Scientist: How does a small protein grip a surface where exposed strand backbone needs hydrogen bonds, leucines need cover and charged side chains lie close by? That is the problem on this UspA domain-containing protein from Actinomycetes.

The target is: MTVLTAIAEGREGDHALTAGIAEARLLGTDLVLVNLRLSALDRSGVPEDPRTTVVERSGPGDRDPVDAVLDEIEARPDVDRLVIGLRRRSPVGKALLGSVSQRLLLESPVPVVAVKPPA

The starting minibinder is: MSLIEKLEKVIEELKEEIEKLKKEKGIPSSIEISMSIDKIDDKKFIFGLYIKTPDGMEIMIGHGLSKDIDEIKIVKKKLKEILVEYLERFKNN

Here is the predicted structure of the unmutated complex.
Amino acid sequence: MTVLTAIAEGREGDHALTAGIAEARLLGTDLVLVNLRLSALDRSGVPEDPRTTVVERSGPGDRDPVDAVLDEIEARPDVDRLVIGLRRRSPVGKALLGSVSQRLLLESPVPVVAVKPPA
Amino acid sequence: MSLIEKLEKVIEELKEEIEKLKKEKGIPSSIEISMSIDKIDDKKFIFGLYIKTPDGMEIMIGHGLSKDIDEIKIVKKKLKEILVEYLERFKNN
Repeated sequence: MTVLTAIAEGREGDHALTAGIAEARLLGTDLVLVNLRLSALDRSGVPEDPRTTVVERSGPGDRDPVDAVLDEIEARPDVDRLVIGLRRRSPVGKALLGSVSQRLLLESPVPVVAVKPPA
Repeated sequence: MSLIEKLEKVIEELKEEIEKLKKEKGIPSSIEISMSIDKIDDKKFIFGLYIKTPDGMEIMIGHGLSKDIDEIKIVKKKLKEILVEYLERFKNN
């Protein structure tokens, strides 16, 4: 069993990382981090337990971020959960989902856990 | 009845079921459960089921896409089952 987590830029990605680690520990699984940032993920924040794999981008011209995530899920038949972060646009904002998050919720072949930070 | 009106009815039904479950399971009123509807286009909506943690984070524990009546019923059943399983965890504390 494996939890796969998409790491977007900024705080959204930070919360996704934290939530992904927590979910994998709760379920007793391995963890895959799909880094959607343009820079390499700081490995000091990557846990030794659960066992963690980091998938980096192939540079600025890499695949669409959604396709990058979905391809990794399809390549790994043992992925049971996708973890993502959501943006809080405003306390009273009407659109809470960005285009990447929306597409992942629509297209993920596995259940999605999404975390939205405090206002 | 329009799709948005059917979604609003499902939301209201789930809200009633959530409050009943919280009372039956002895779940603290401080555990907030909410739902949102996000429009994709004129005929498609995503709605999410969220649990708010004491520190103010919201965790979407389930979601659904509603574009026809049969999917609305399936999404309602799915979200209810997810909610019941999640709430059972608070009985252990």

Colleague: All structures and outcomes here are computed, with each mutation's effect inferred from a predicted interface rather than measured.

Scientist: Binder Met57, in the third strand, rests against target Val115 and Pro118. Would Met57Gln be a predicted gain or loss for binding?

Colleague: A gain, so it becomes the current lead. Gln57 keeps only Val115, and binder Tyr50 leaves target Lys116. Those losses don't explain the improvement.

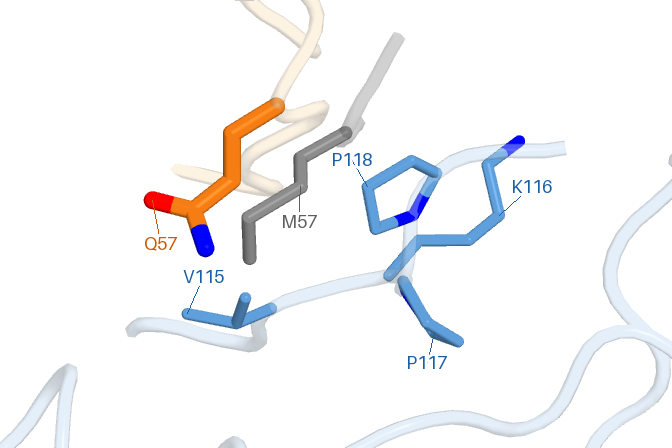
Met57Gln near target Val115 and Pro118, with the old side chain gray, the new one orange and target residues blue. Each close-up shows one of several predicted models, with close polar atoms joined by dashes; the text counts only contacts that most of the models share.

Scientist: I only have budget for predicted improvements. Does Glu58Asp+Leu65Val+Arg89Glu qualify? Binder Glu58 forms salt bridges with target Arg88 and Lys116, Leu65 touches target Leu106, and helical Arg89 pairs with target Glu23.

Colleague: It doesn't; predicted binding falls sharply, with no reliable placement. Shorter side chains and a reversed charge facing Glu23 could each contribute.

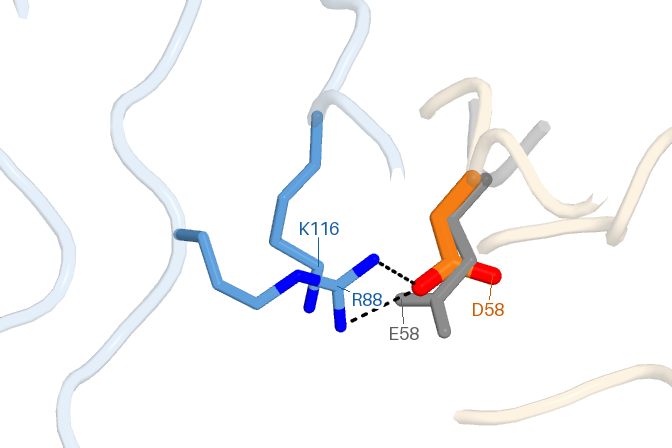
Glu58Asp beside target Arg88 and Lys116.

Scientist: Binder His63 contacts target Leu105 and Val112, hydrogen-bonding to the Leu105 backbone. True or false: His63Gln is predicted to bind less tightly than the current lead.

Colleague: True, by a wide margin. The model cannot settle on a complex, suggesting this arrangement depends on the ring's fit.

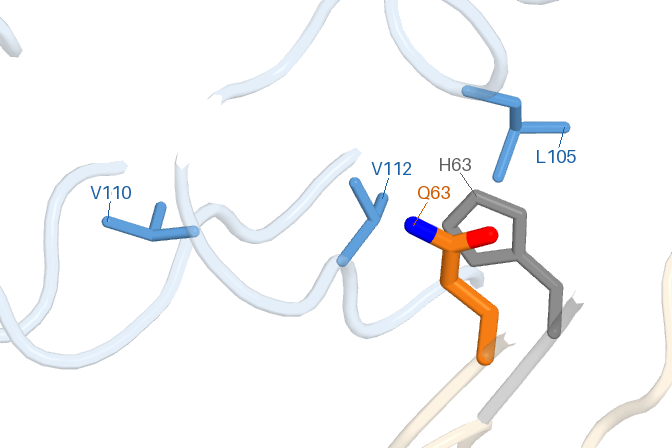
His63Gln near target Leu105, Val110 and Val112.

Scientist: Binder Met60 lies against target Leu105 and Ala114, pairing backbones with Ala114. Is Met60Tyr a gain or a loss?

Colleague: A large predicted loss, without a dependable pose. A rigid, polar-tipped ring probably fits poorly where flexible methionine nestles.

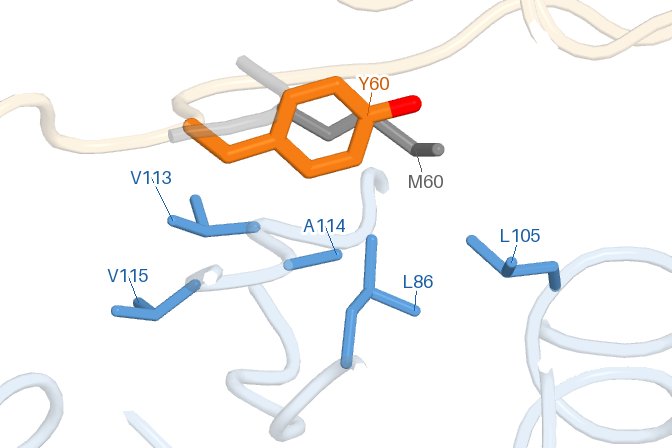
Met60Tyr among target Leu86, Leu105 and Ala114.

Scientist: Does Ile46Leu+Ile61Thr+Glu85Thr earn my budget? Binder Ile46, in the second strand, covers target Leu105 and Leu106, Ile61 grazes target Val112 and Val113, and helical Glu85 pairs with target Arg81.

Colleague: No, predicted binding drops steeply and the docking becomes uncertain. Altered hydrophobic packing or the missing salt bridge could be responsible.

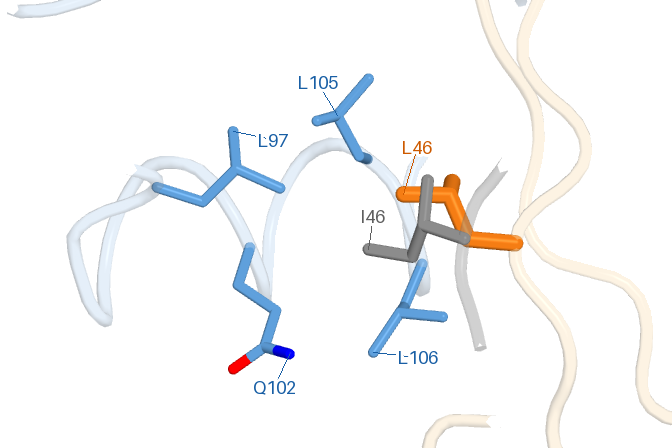
Ile46Leu near target Leu105 and Leu106.

Scientist: Binder Ile59 sits against target Val115. True or false: Ile59Tyr weakens predicted binding.

Colleague: True. Tyr59 still meets Val115, and binder Gln57 gains a hydrogen bond to the target Lys116 backbone, so the contacts offer no clear reason.

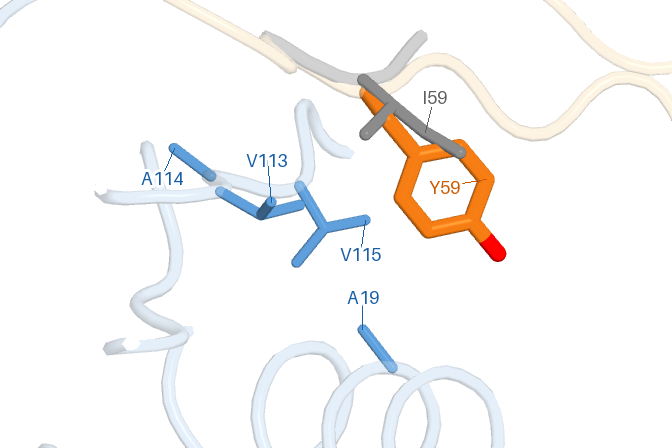
Ile59Tyr near target Val113 and Val115.

Scientist: Binder Gly62, also in the third strand, only brushes target Val112. Gain or loss for Gly62Thr?

Colleague: A large predicted gain, and we carry it forward. Thr62 pairs backbones with Val112 as the pose shifts. Binder Met60 reaches target Leu86, while His63 trades Leu105 and Val112 for target Pro111. Threonine favors strand geometry, which plausibly extends the pairing.

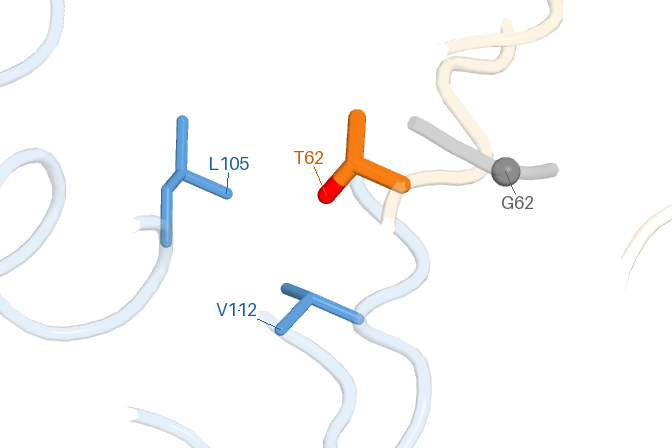
Gly62Thr beside target Leu105 and Val112.

Scientist: Is Ile40Lys+Thr62Pro+His63Phe worth funding? Binder Ile40, in the first strand, touches target Leu106, Thr62 holds that new backbone bond, and His63 meets target Val110 and Pro111.

Colleague: No, it is predicted to be far worse, with no credible complex. Proline lacks the backbone NH used in strand pairing, and lysine brings charge toward a leucine, but the causes can't be separated.

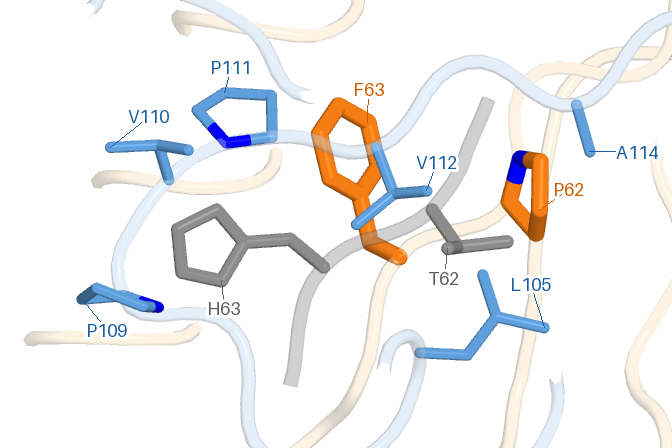
Thr62Pro and His63Phe near target Val110, Pro111 and Val112.

Scientist: Binder Ile61 still makes only glancing contact with target Val112 and Val113. True or false: Ile61Lys loosens predicted binding.

Colleague: True, greatly, and no convincing pose remains. Isoleucine may support the strand or the binder's core in a way charged lysine cannot.

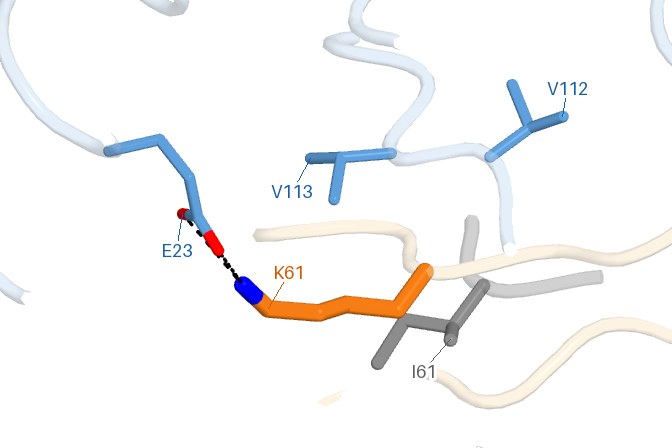
Ile61Lys near target Glu23, Val112 and Val113.

Scientist: With binder His63 now against target Val110 and Pro111, would His63Gln be a gain or a loss?

Colleague: Neither, by prediction, so histidine stays. Gln63 keeps both contacts and hydrogen-bonds to the target Pro109 backbone. With Thr62 paired, this position apparently matters less than before.

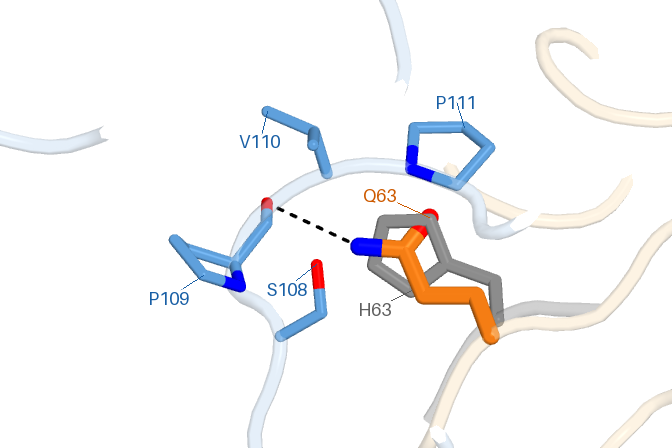
His63Gln beside target Pro109, Val110 and Pro111.

Scientist: Does Thr62Asp make the budget? Binder Thr62 currently pairs with the target Val112 backbone.

Colleague: It doesn't; predicted binding declines. Asp62 keeps that bond and touches target Leu105, which gains a backbone bond from binder Gly64 but loses Met60. Binder Lys52 also approaches target Arg89, a like charge. A carboxylate probably suits these greasy surroundings poorly.

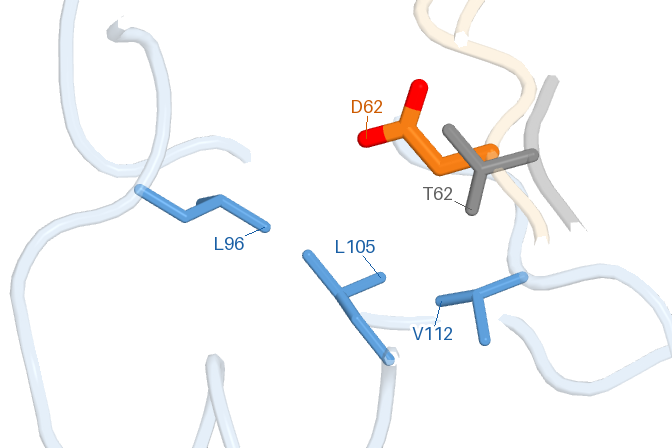
Thr62Asp near target Leu96, Leu105 and Val112.

Scientist: Binder Gly56, early in the third strand, skims target Lys116, Pro117 and Pro118. True or false: Gly56Ile is expected to bind less tightly.

Colleague: True, much less. Ile56 just grazes Pro117, although binder Lys44 gains target Leu106. The backbone may need a shape that only glycine adopts easily.

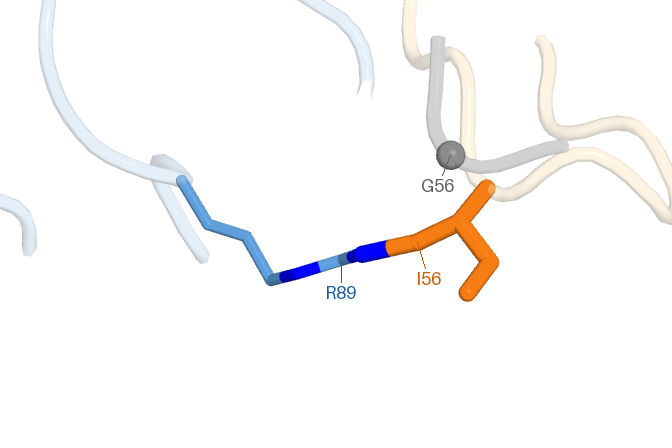
Gly56Ile with target Arg89.

Scientist: Binder Asp55, in a loop, touches target Pro118, Glu58 pairs backbones with target Lys116, and Ile61 lightly meets target Val112 and Val113. Gain or loss for Asp55Tyr+Glu58Tyr+Ile61Trp?

Colleague: A heavy predicted loss, leaving the binder's position unresolved. The bulky rings may crowd the pairing strand, though none can be singled out.

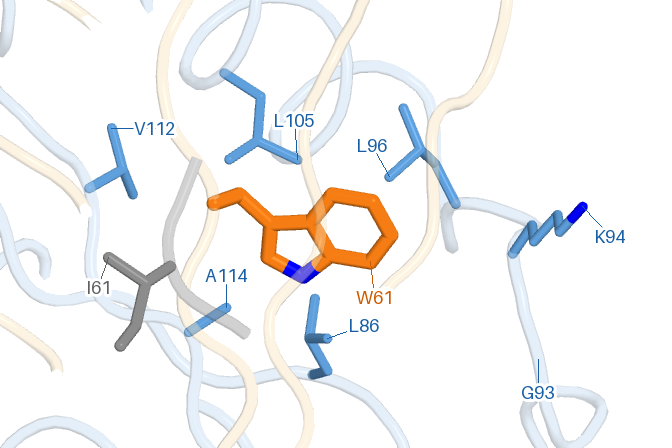
Ile61Trp near target Leu86, Leu105, Val112 and Ala114.

Scientist: Binder Tyr86, in the second helix, hydrogen-bonds to target Glu23 and leans on it and on Val113. Should I spend on Tyr86Gln?

Colleague: Yes, predicted binding improves, making this the current lead. Gln86 keeps the hydrogen bond without the packing, and binder Ile46 leaves target Leu105. Perhaps a slimmer donor sits more comfortably here.

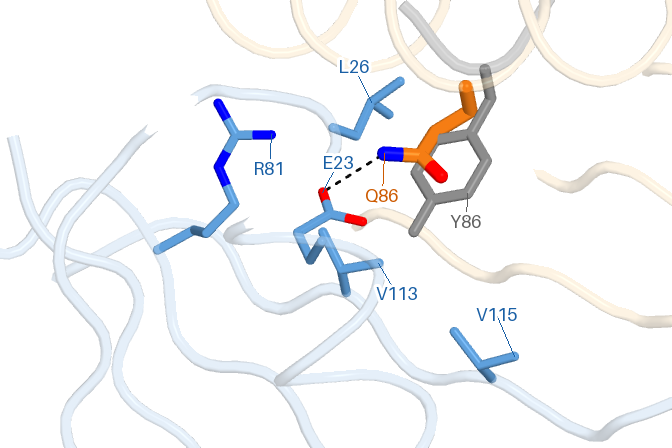
Tyr86Gln near target Glu23 and Val113.

Scientist: Binder Met35, in the first strand, and Gly64, in the third, have no lasting target contact, while Gln57 touches target Pro117 and Pro118. True or false: Met35Gln+Gln57Met+Gly64Pro weakens predicted binding.

Colleague: False; it tightens, and all three are kept. Gln35 stays off the target, the restored Met57 touches Pro118, and Pro64 reaches target Leu106. That nonpolar contact may help, but no mutation is isolated.

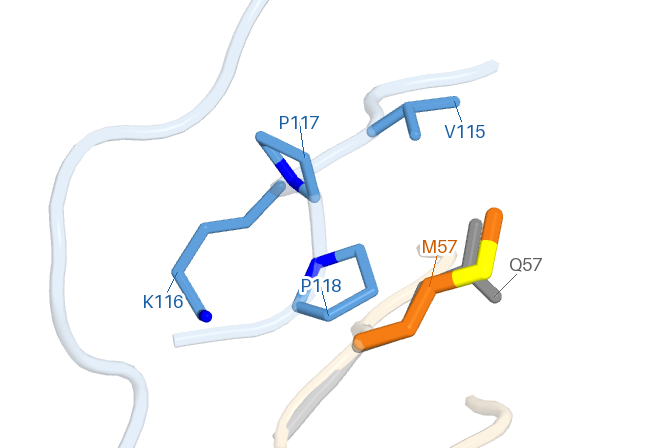
Gln57Met near target Pro117 and Pro118.

Scientist: Binder Lys78, in the second helix, rests on target Pro111. Is Lys78Arg a gain or a loss?

Colleague: Neither; predicted binding is about level, so lysine stays. Arg78 forms a salt bridge with target Asp80 but leaves Pro111 and nears positively charged target Arg81. These effects may cancel.

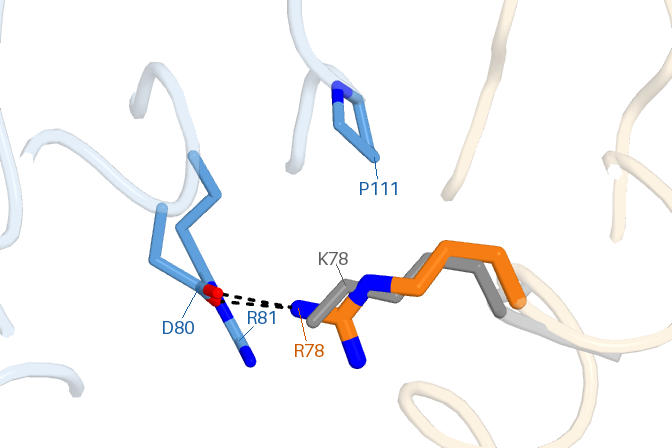
Lys78Arg near target Asp80, Arg81 and Pro111.

Scientist: Which design comes out best overall?

Colleague: The one carrying Met35Gln+Gly62Thr+Gly64Pro+Tyr86Gln, predicted to bind far better than the start, with a confidently modelled interface.

Its sequence is: MSLIEKLEKVIEELKEEIEKLKKEKGIPSSIEISQSIDKIDDKKFIFGLYIKTPDGMEIMITHPLSKDIDEIKIVKKKLKEILVEQLERFKNN

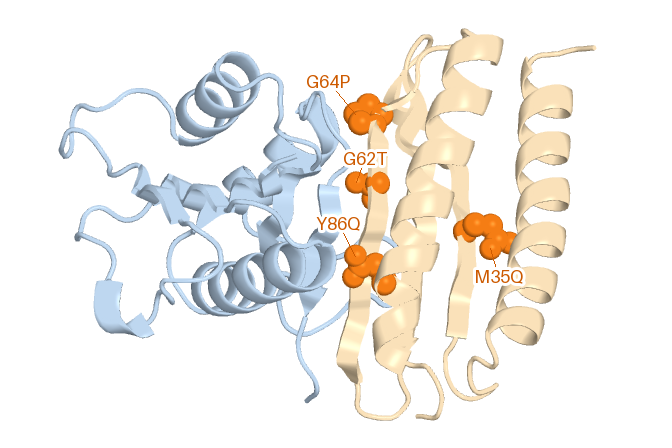
The final complex, with the target pale blue, the binder pale orange and side chains that differ from the start as orange spheres.

Scientist: So what does this target want from a binder?

Colleague: The predictions favor a strand running along the target's own, with binder Glu58, Met60 and Thr62 pairing backbones with target Lys116, Ala114 and Val112. Position 62 does best with uncharged, strand-forming threonine, 60 with flexible methionine, 59 and 61 with isoleucine, and 56 with glycine.

Around that strand, nonpolar binder residues Ile40, Ile46, Met60 and Pro64 cover target Leu105 and Leu106, while His63, Lys78, Leu79 and Ile82 surround target Pro111. The binder's helix supplies polar partners: Gln86 and Arg89 for target Glu23, and Glu85 for target Arg81.

The predictions argue against extra bulk at binder positions 56, 59 and 60, lysine at 61 and aspartate at 62. They also caution against trusting an added hydrogen bond or salt bridge without weighing what it displaces.